The target is large ribosomal subunit protein uL24 from the Patescibacteria group.

Target sequence: MKLKVNDTIEVLSGRDKGKRGKVTQFFRPEGLVVVEGVNIRFKHLRARRRGEVGQRVQFAAPLQLAKVQLICPHCNKRTSVAATMVDDKRVRSCKKCSQAI

Starting antibody Fv, numbered sequentially along VH and along VL: VH: DVQLQESGPSLVKPSQTLSLTCSVTGDSVALNGWSWIRKFPGNRLEYMGYVNLFGKTYYNPSLKSRISITRDTSKNQYYLDLNSVTTEDTATYYCANRVKGYWGQGTLVTVSA VL: DIVLTQSPATLSVTPGNSVSLSCRASQSVSDDLHWYQQKSHESPRLLIKYATQLQSGIPSRFSGSGSGTDFTLSINSVETEDFGMYFCQQSDSLPLTFGGGTKLEIK

This is the structural model for those sequences.
């Protein structure tokens, strides 16, 4: 079972190790994920007209999926998921607390 | 405001290389993923390939080694080269942001002797 | 390659009525399914990303549902500007692929 948008993850390594955030976007074929508040970078936007001041904008740059792990919303622990059946639907379940995610 | 504009020839002869340019404003070619997509007569869409923010390319196997996508971050442009074209390559070609869902207007390229 | 099968191919509707468009994937794409609208002589416009997330600037009458292999785009109270082509697109696996489209037309 795969991570999904809106899952909470924790960063396992690198500059942001230990930070938690919500997944907003995937680049799955590249193995990349975007997480709120993680891997923050700045981009300078050039002024569009003469006399205007350029702006710095802040954004969350993608990071490797291998560097994150799911946080279960029920037990608040780093976990992996299993497939389980609820009302004849296949859902993700937490391997630590067994609740559906 | 992100804007993408395709430019290049509207007519290419068989066996030649089709070369297109996408000019991007309002976003950085260096910091995003960028795609080429084409629409054949009959409304079928084909995802040709893309270049990611690290400069690595991913191509549709249906195009084999005929396709090349490159970029020039200093000009904020990226490019499509499609080699050895045939009449089956006649389509409207779009450049697009890989993730944000912004597309150019499209340019019709006809491959004809 | 992941094949996305859209049905119906053409959907005729009177403005004010609601419709649902189907996209079925040949294998699971998780939630990595996106919906585009393309009107005549226009470029495609992103409506829904990640199966259910409404793109900024898109009217709330558009909504998406589904996961895995079966996805639905719903339009509540169709307006005259909604007529055109609708495509689903998956971003789970290479090559990235589009569905064959559904044409939404008046009557």

All structures and binding effects described here were computed, not measured.

The first variant, VH Leu53Ile + Val99Pro, was predicted to bind much more strongly than the starting design. In CDR-H2, Leu53 had rested against target Pro62, and isoleucine reached target Phe59 as well. In CDR-H3, proline kept the valine's contacts with target Gln25 and Phe27, while VH Asn52 gained a hydrogen bond to target Glu30. Proline restricts the backbone and may have steadied the loop, although the two changes were not tested separately. This variant became the working design.

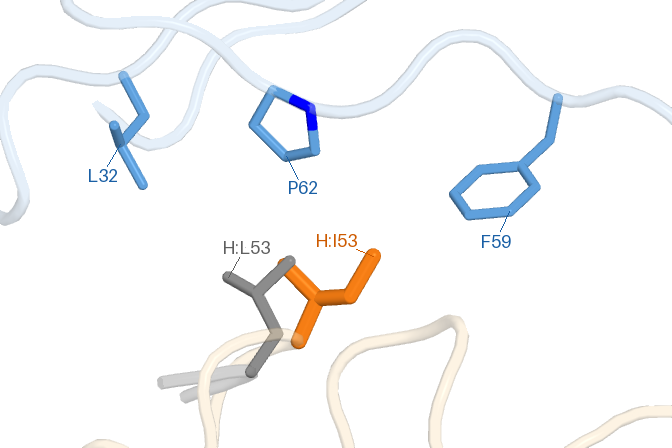
VH Leu53Ile beside target Leu32, Phe59 and Pro62, with the old side chain in gray, the new one in orange and target residues in blue. These views use one predicted model apiece and draw its polar contacts as dashes; some don't hold up in repeat predictions, and the text doesn't count them.

For VH Pro99Trp + VL Leu94Asp, the computed effect on binding was about neutral. Tryptophan spread across target Phe27, Phe59 and Pro62 and made a backbone hydrogen bond to target Gln25. In CDR-L3, aspartate lay against target Pro29 as leucine had. A charged group suits that nonpolar ring less well, so a gain and a loss may have cancelled. The working design stayed as it was.

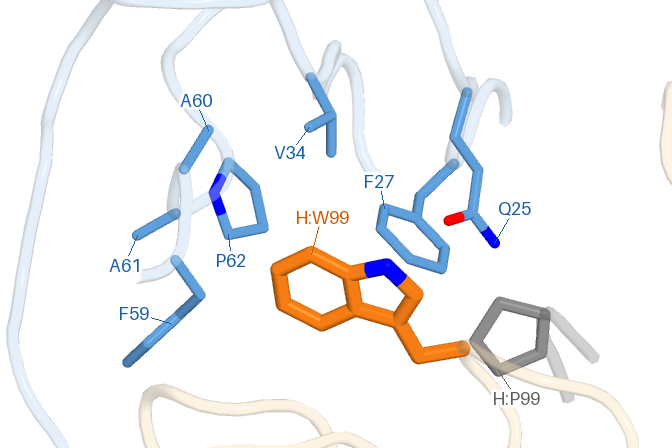
VH Pro99Trp with target residues including Gln25, Phe27, Phe59 and Pro62.

VH Asp27Thr + Ser28His + Tyr50Leu disfavored binding in the prediction. Threonine gave up the CDR-H1 salt bridge to target Lys43. VH Tyr50 had both packed against target Glu30 and hydrogen bonded to it, whereas leucine, with no hydroxyl, only grazed it. New contacts from VH His28 to target Leu45 and from VH Phe54 to target Pro62 apparently did not make up for these polar losses.

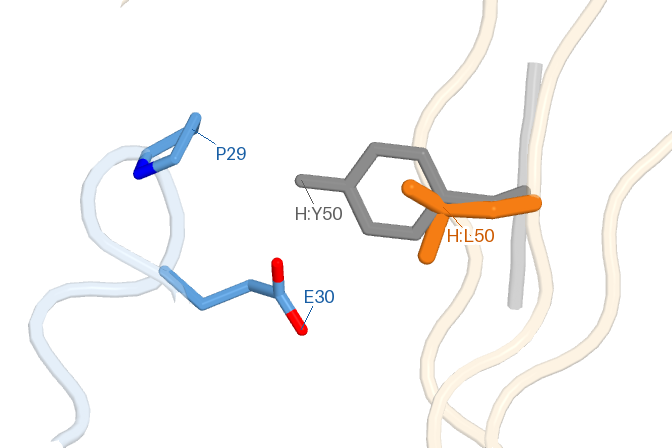
VH Tyr50Leu near target Pro29 and Glu30.

The variant VH Leu31Arg + VL Ser30Ile + Asp32Tyr was expected to bind far less avidly than the working design. It could not be placed reliably on the target, so its contacts are unknown. Previously, VH Leu31 had packed against target Lys43 and Phe59, VL Asp32 had formed a salt bridge with target Arg28, and VL Ser30 had been peripheral. Putting a positive charge by a lysine and taking an acid away from an arginine were both plausible costs.

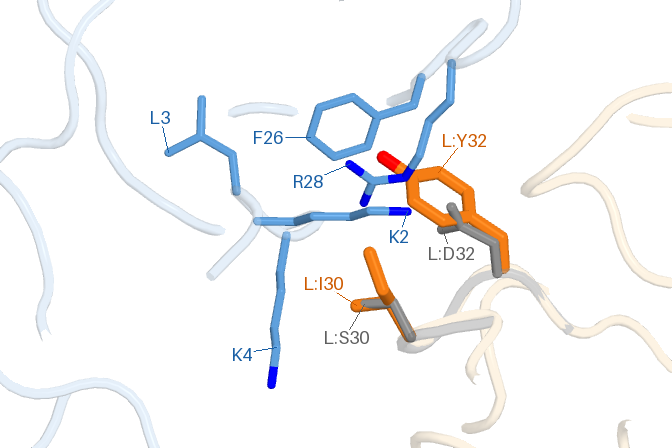
VL Asp32Tyr and Ser30Ile, laid onto the earlier design's pose, near target Lys2, Lys4 and Arg28.

With VL Asp31Asn + Leu96Ile, modelled binding was much weaker than that of the working design. Again no dependable pose emerged. In CDR-L1, Asp31 had made a salt bridge with target Lys4, while VL Leu96 had only brushed target Pro29. Asparagine keeps the size of aspartate but lacks its charge, which suggests that charge mattered here, though an effect of isoleucine on the shape of CDR-L3 was not excluded.

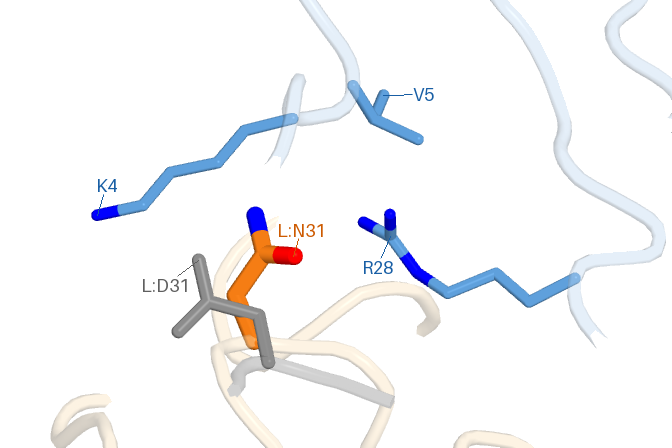
VL Asp31Asn near target Lys4, Val5 and Arg28.

The predicted effect of VH Pro99Ile + VL Asp92Gln was unfavorable. Isoleucine held on to target Phe27 but not Gln25, and VH Asn52 lost its hydrogen bond to target Glu30. In CDR-L3, glutamine still touched target Lys2, but a neutral hydrogen bond replaced the salt bridge, probably a poorer match for the charged amine.

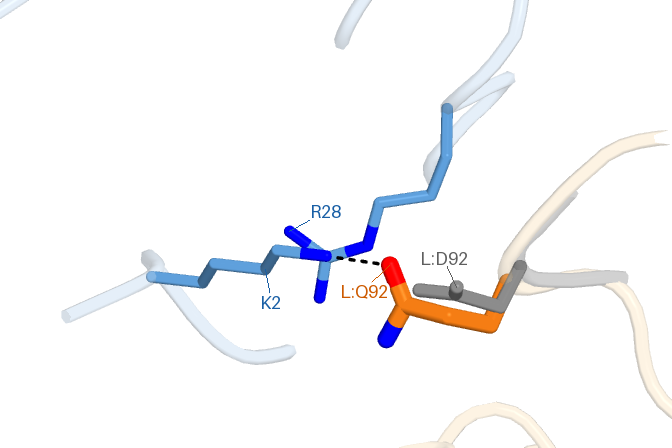
VL Asp92Gln with target Lys2 and Arg28.

VH Ile53Thr + Phe54Trp + VL Gln53Tyr worked against binding in the model. The VH contacts rearranged: Thr53 made a backbone hydrogen bond to target Lys43 in place of packing on Phe59 and Pro62, and Trp54 lay on target Ala61 and Pro62 instead of Leu32. VH Asp27 lost its salt bridge, VH Leu31 left target Phe59, and VH Arg71 came close to the like-charged target Lys43. These disruptions seem to have outweighed the packing and hydrogen bonds that VL Tyr53 added at target Val5 and Asn6.

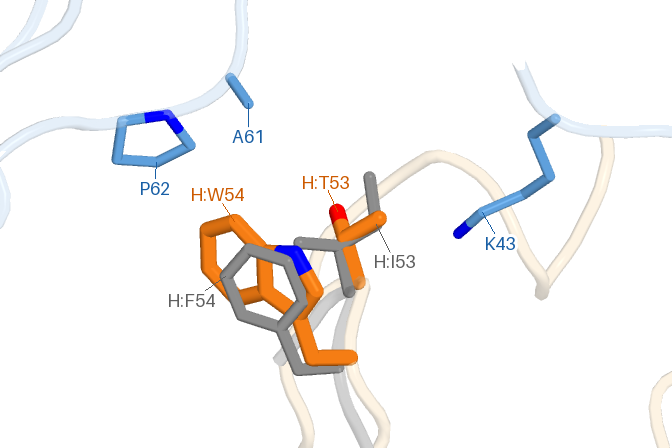
VH Phe54Trp and Ile53Thr, with the old binder laid onto the new pose, near target Lys43, Ala61 and Pro62.

VH Asp27Gln + VL Asp31Ser was predicted to bind much less tightly than the working design. Two salt bridges went at once, as glutamine made no lasting contact in place of the one to target Lys43 and serine hardly reached target Lys4. The hydrogen bond from VH Asn52 to target Glu30 also disappeared. VL Asp92 picked up a salt bridge to target Arg28, which appeared to be little compensation.

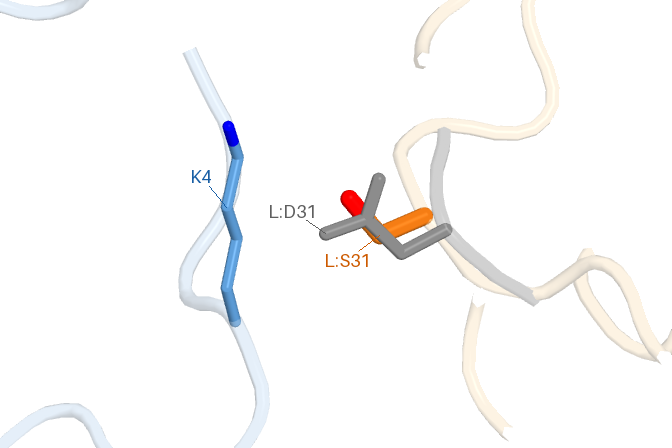
VL Asp31Ser beside target Lys4.

Computed binding of VH Phe54Met + VL Asp92Tyr was weaker than that of the working design. The binder shifted on the target, with methionine lying against target Arg41 and Phe59 where phenylalanine had contacted Leu32. Tyrosine packed along target Lys2 and Arg28 but could not pair with their charges. Although some new contacts formed, the salt bridges to target Lys2 and Lys43 and the VH Asn52 hydrogen bond were lost, which probably explains the decline.

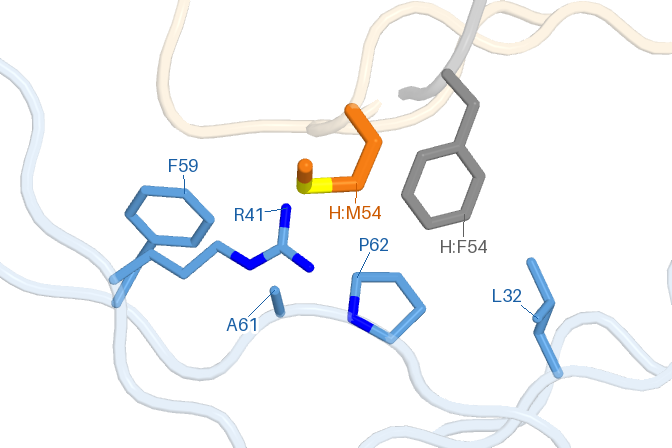
VH Phe54Met among target Leu32, Arg41, Phe59, Ala61 and Pro62.

VH Tyr58Ala + Arg98His + Pro99Tyr had an adverse predicted effect on binding. In CDR-H3, Arg98 had packed on target Phe27 and formed a salt bridge with target Glu30, and the shorter, mostly neutral histidine did neither. Alanine lost the contact that Tyr58 had made with the same glutamate, and Tyr99 touched target Gln25 but not Phe27. Uncovering Phe27 and Glu30 was the likely cost.

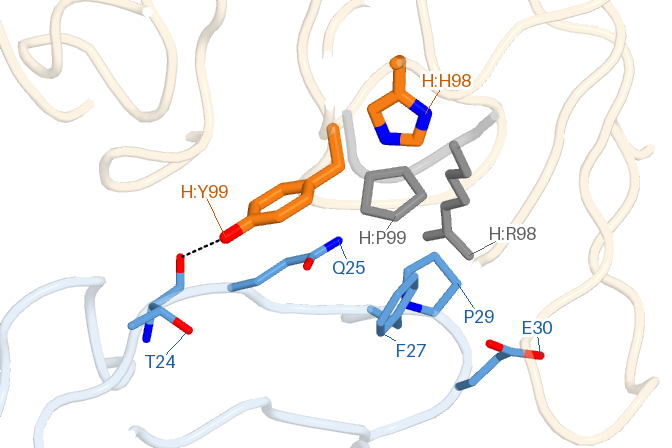
VH Pro99Tyr and Arg98His near target Gln25, Phe27 and Glu30.

VH Ser28Asp + VL Gln53Trp favored binding in the prediction. In CDR-L2, glutamine had scarcely met target Val5 and Asn6, whereas the broad tryptophan ring packed against both. Ser28 had made no stable contact, and aspartate only skimmed target His44 and Leu45. The added packing was the more visible explanation, but an extra negative charge may also have suited this basic target. The pair was carried forward as the new working design.

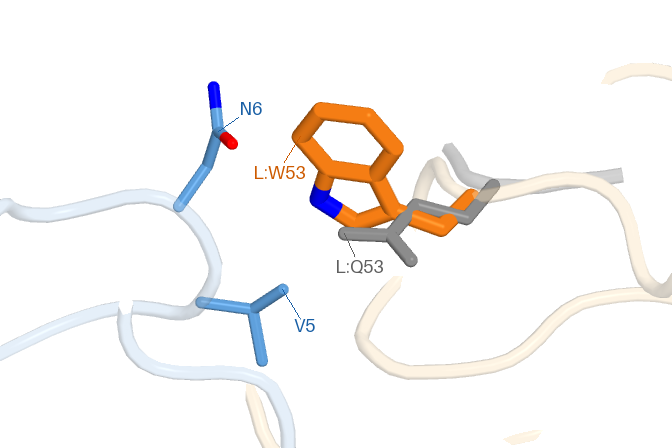
VL Gln53Trp with target Val5 and Asn6.

The VH Asp27Gln + Asn52Asp variant was expected to bind far more weakly than the working design. Neither new side chain kept a stable contact, so both the salt bridge to target Lys43 and the hydrogen bond to target Glu30 were gone. Asparagine can donate a hydrogen bond to a carboxylate, while aspartate would tend to repel it.

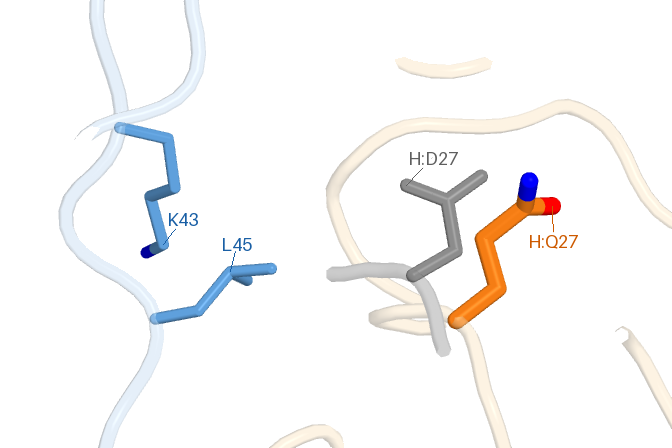
VH Asp27Gln near target Lys43 and Leu45.

For VH Asp28Gly + VL Tyr50Arg + Leu94Gln, modelled binding fell well below that of the working design. Its position on the target was too uncertain to give contacts. In CDR-L2, Tyr50 had packed on target Val5 and Gln25 and hydrogen bonded to the backbone of target Phe26, a combination that flexible, charged arginine would be unlikely to reproduce. The variant also replaced the leucine on target Pro29 and the lightly engaged VH Asp28, so the cause could not be narrowed to one change.

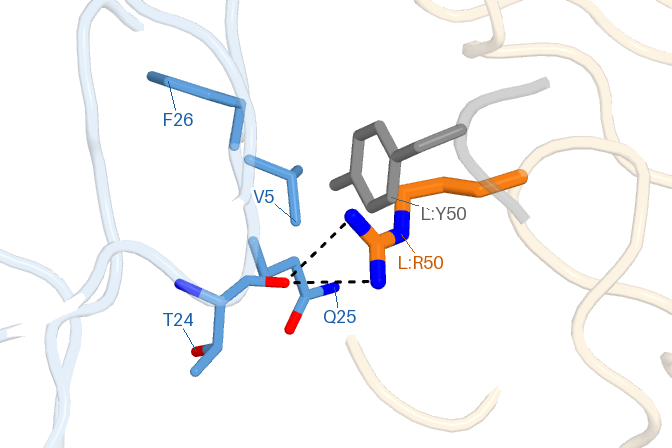
VL Tyr50Arg near target Val5, Thr24, Gln25 and Phe26.

The computed effect of VH Tyr58Lys + VL Ser91Asp on binding was unfavorable. Lysine might in principle have paired with target Glu30, but it made no lasting contact and the tyrosine's packing was lost. Aspartate, like serine before it, stayed at the fringe of target Arg28 and Pro29. Complementary charges nearby thus produced no new salt bridge.

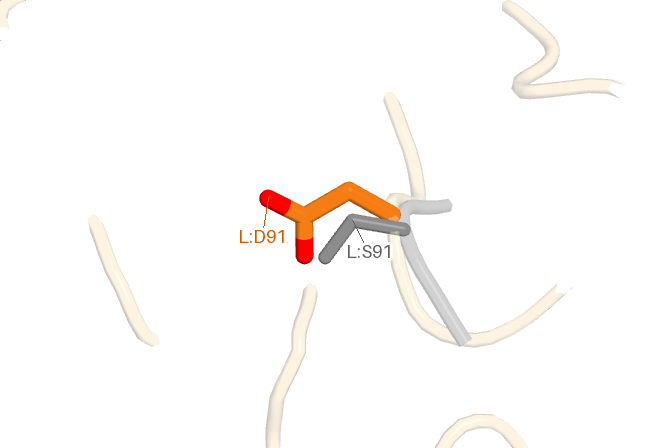
VL Ser91Asp, with no target residue close enough to be drawn.

VH Gly26Gln + Asn32Ser + Ile53Leu was predicted to promote binding. In CDR-H1, glycine had just grazed target Leu45, and glutamine supplied a side chain that packed against target Arg48. Position 32 had no stable target contact before or after. Position 53 returned to its original leucine, keeping target Pro62 but losing Phe59. The new reach to Arg48 may account for the gain, though it was not isolated. This variant became the working design.

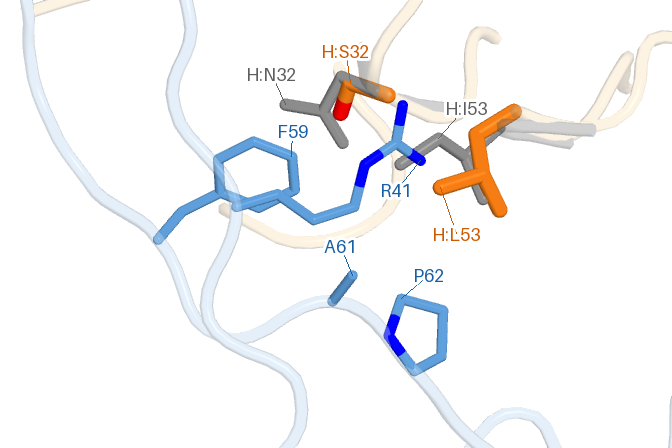
VH Ile53Leu and Asn32Ser near target Arg41, Phe59, Ala61 and Pro62.

VH Asn52Gln + VL Asp32Phe + Tyr50Val was expected to bind much less avidly than the working design. No reliable pose was found. Phenylalanine could not replace the salt bridge to target Arg28, and valine lacked the hydroxyl for a hydrogen bond to the backbone of target Phe26. The longer glutamine may also have fitted target Glu30 less well than asparagine.

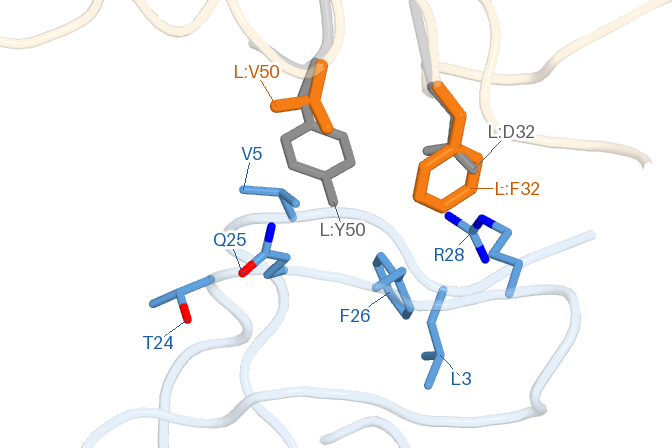
VL Tyr50Val and Asp32Phe, laid onto the earlier design's pose, near target Val5, Gln25, Phe26 and Arg28.

The best design overall carried VH Gly26Gln + Ser28Asp + Asn32Ser + Val99Pro + VL Gln53Trp. It was predicted to bind far better than the starting design, and its interface was modelled with confidence.

Final sequence: VH: DVQLQESGPSLVKPSQTLSLTCSVTQDDVALSGWSWIRKFPGNRLEYMGYVNLFGKTYYNPSLKSRISITRDTSKNQYYLDLNSVTTEDTATYYCANRPKGYWGQGTLVTVSA VL: DIVLTQSPATLSVTPGNSVSLSCRASQSVSDDLHWYQQKSHESPRLLIKYATWLQSGIPSRFSGSGSGTDFTLSINSVETEDFGMYFCQQSDSLPLTFGGGTKLEIK

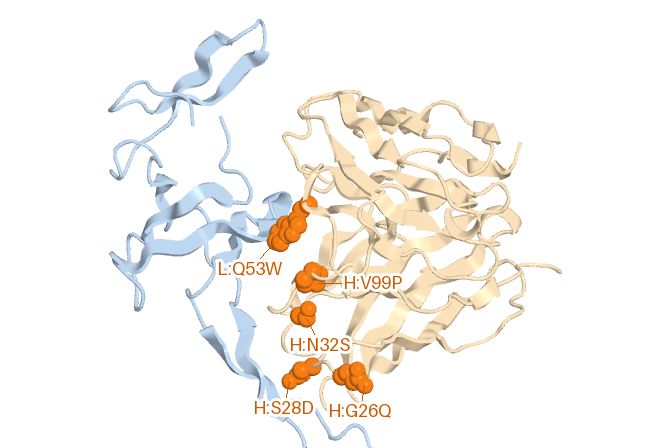
The final complex, with the target in pale blue, the binder in pale orange and the side chains that differ from the start as orange spheres.

Because changes always came in groups, preferences at single positions remain inferences. The predictions favored aspartates facing the target's basic residues: VH Asp27 for Lys43, VL Asp31 for Lys4, VL Asp32 for Arg28 and VL Asp92 for Lys2. Every variant that neutralized one of them fared worse. Target Glu30 was best served by the positive charge of VH Arg98, hydrogen bond donors at VH Tyr50 and Asn52, and the ring of VH Tyr58.

Elsewhere the predictions favored nonpolar packing, with VH Leu31 on target Lys43 and Phe59, leucine or isoleucine at VH 53 on target Pro62, VH Phe54 on target Leu32, and VH Pro99 on target Phe27. VL Tyr50 supplied both a ring and a hydrogen bond to the target backbone. At the edges, gains accompanied larger side chains, with VL Trp53 on target Val5 and VH Gln26 on target Arg48. The models argued against trading salt bridges for bulk, replacing the contacting tyrosines, and placing like charges next to target Lys43 or Glu30, although the final design still had VH Lys100 close to that lysine.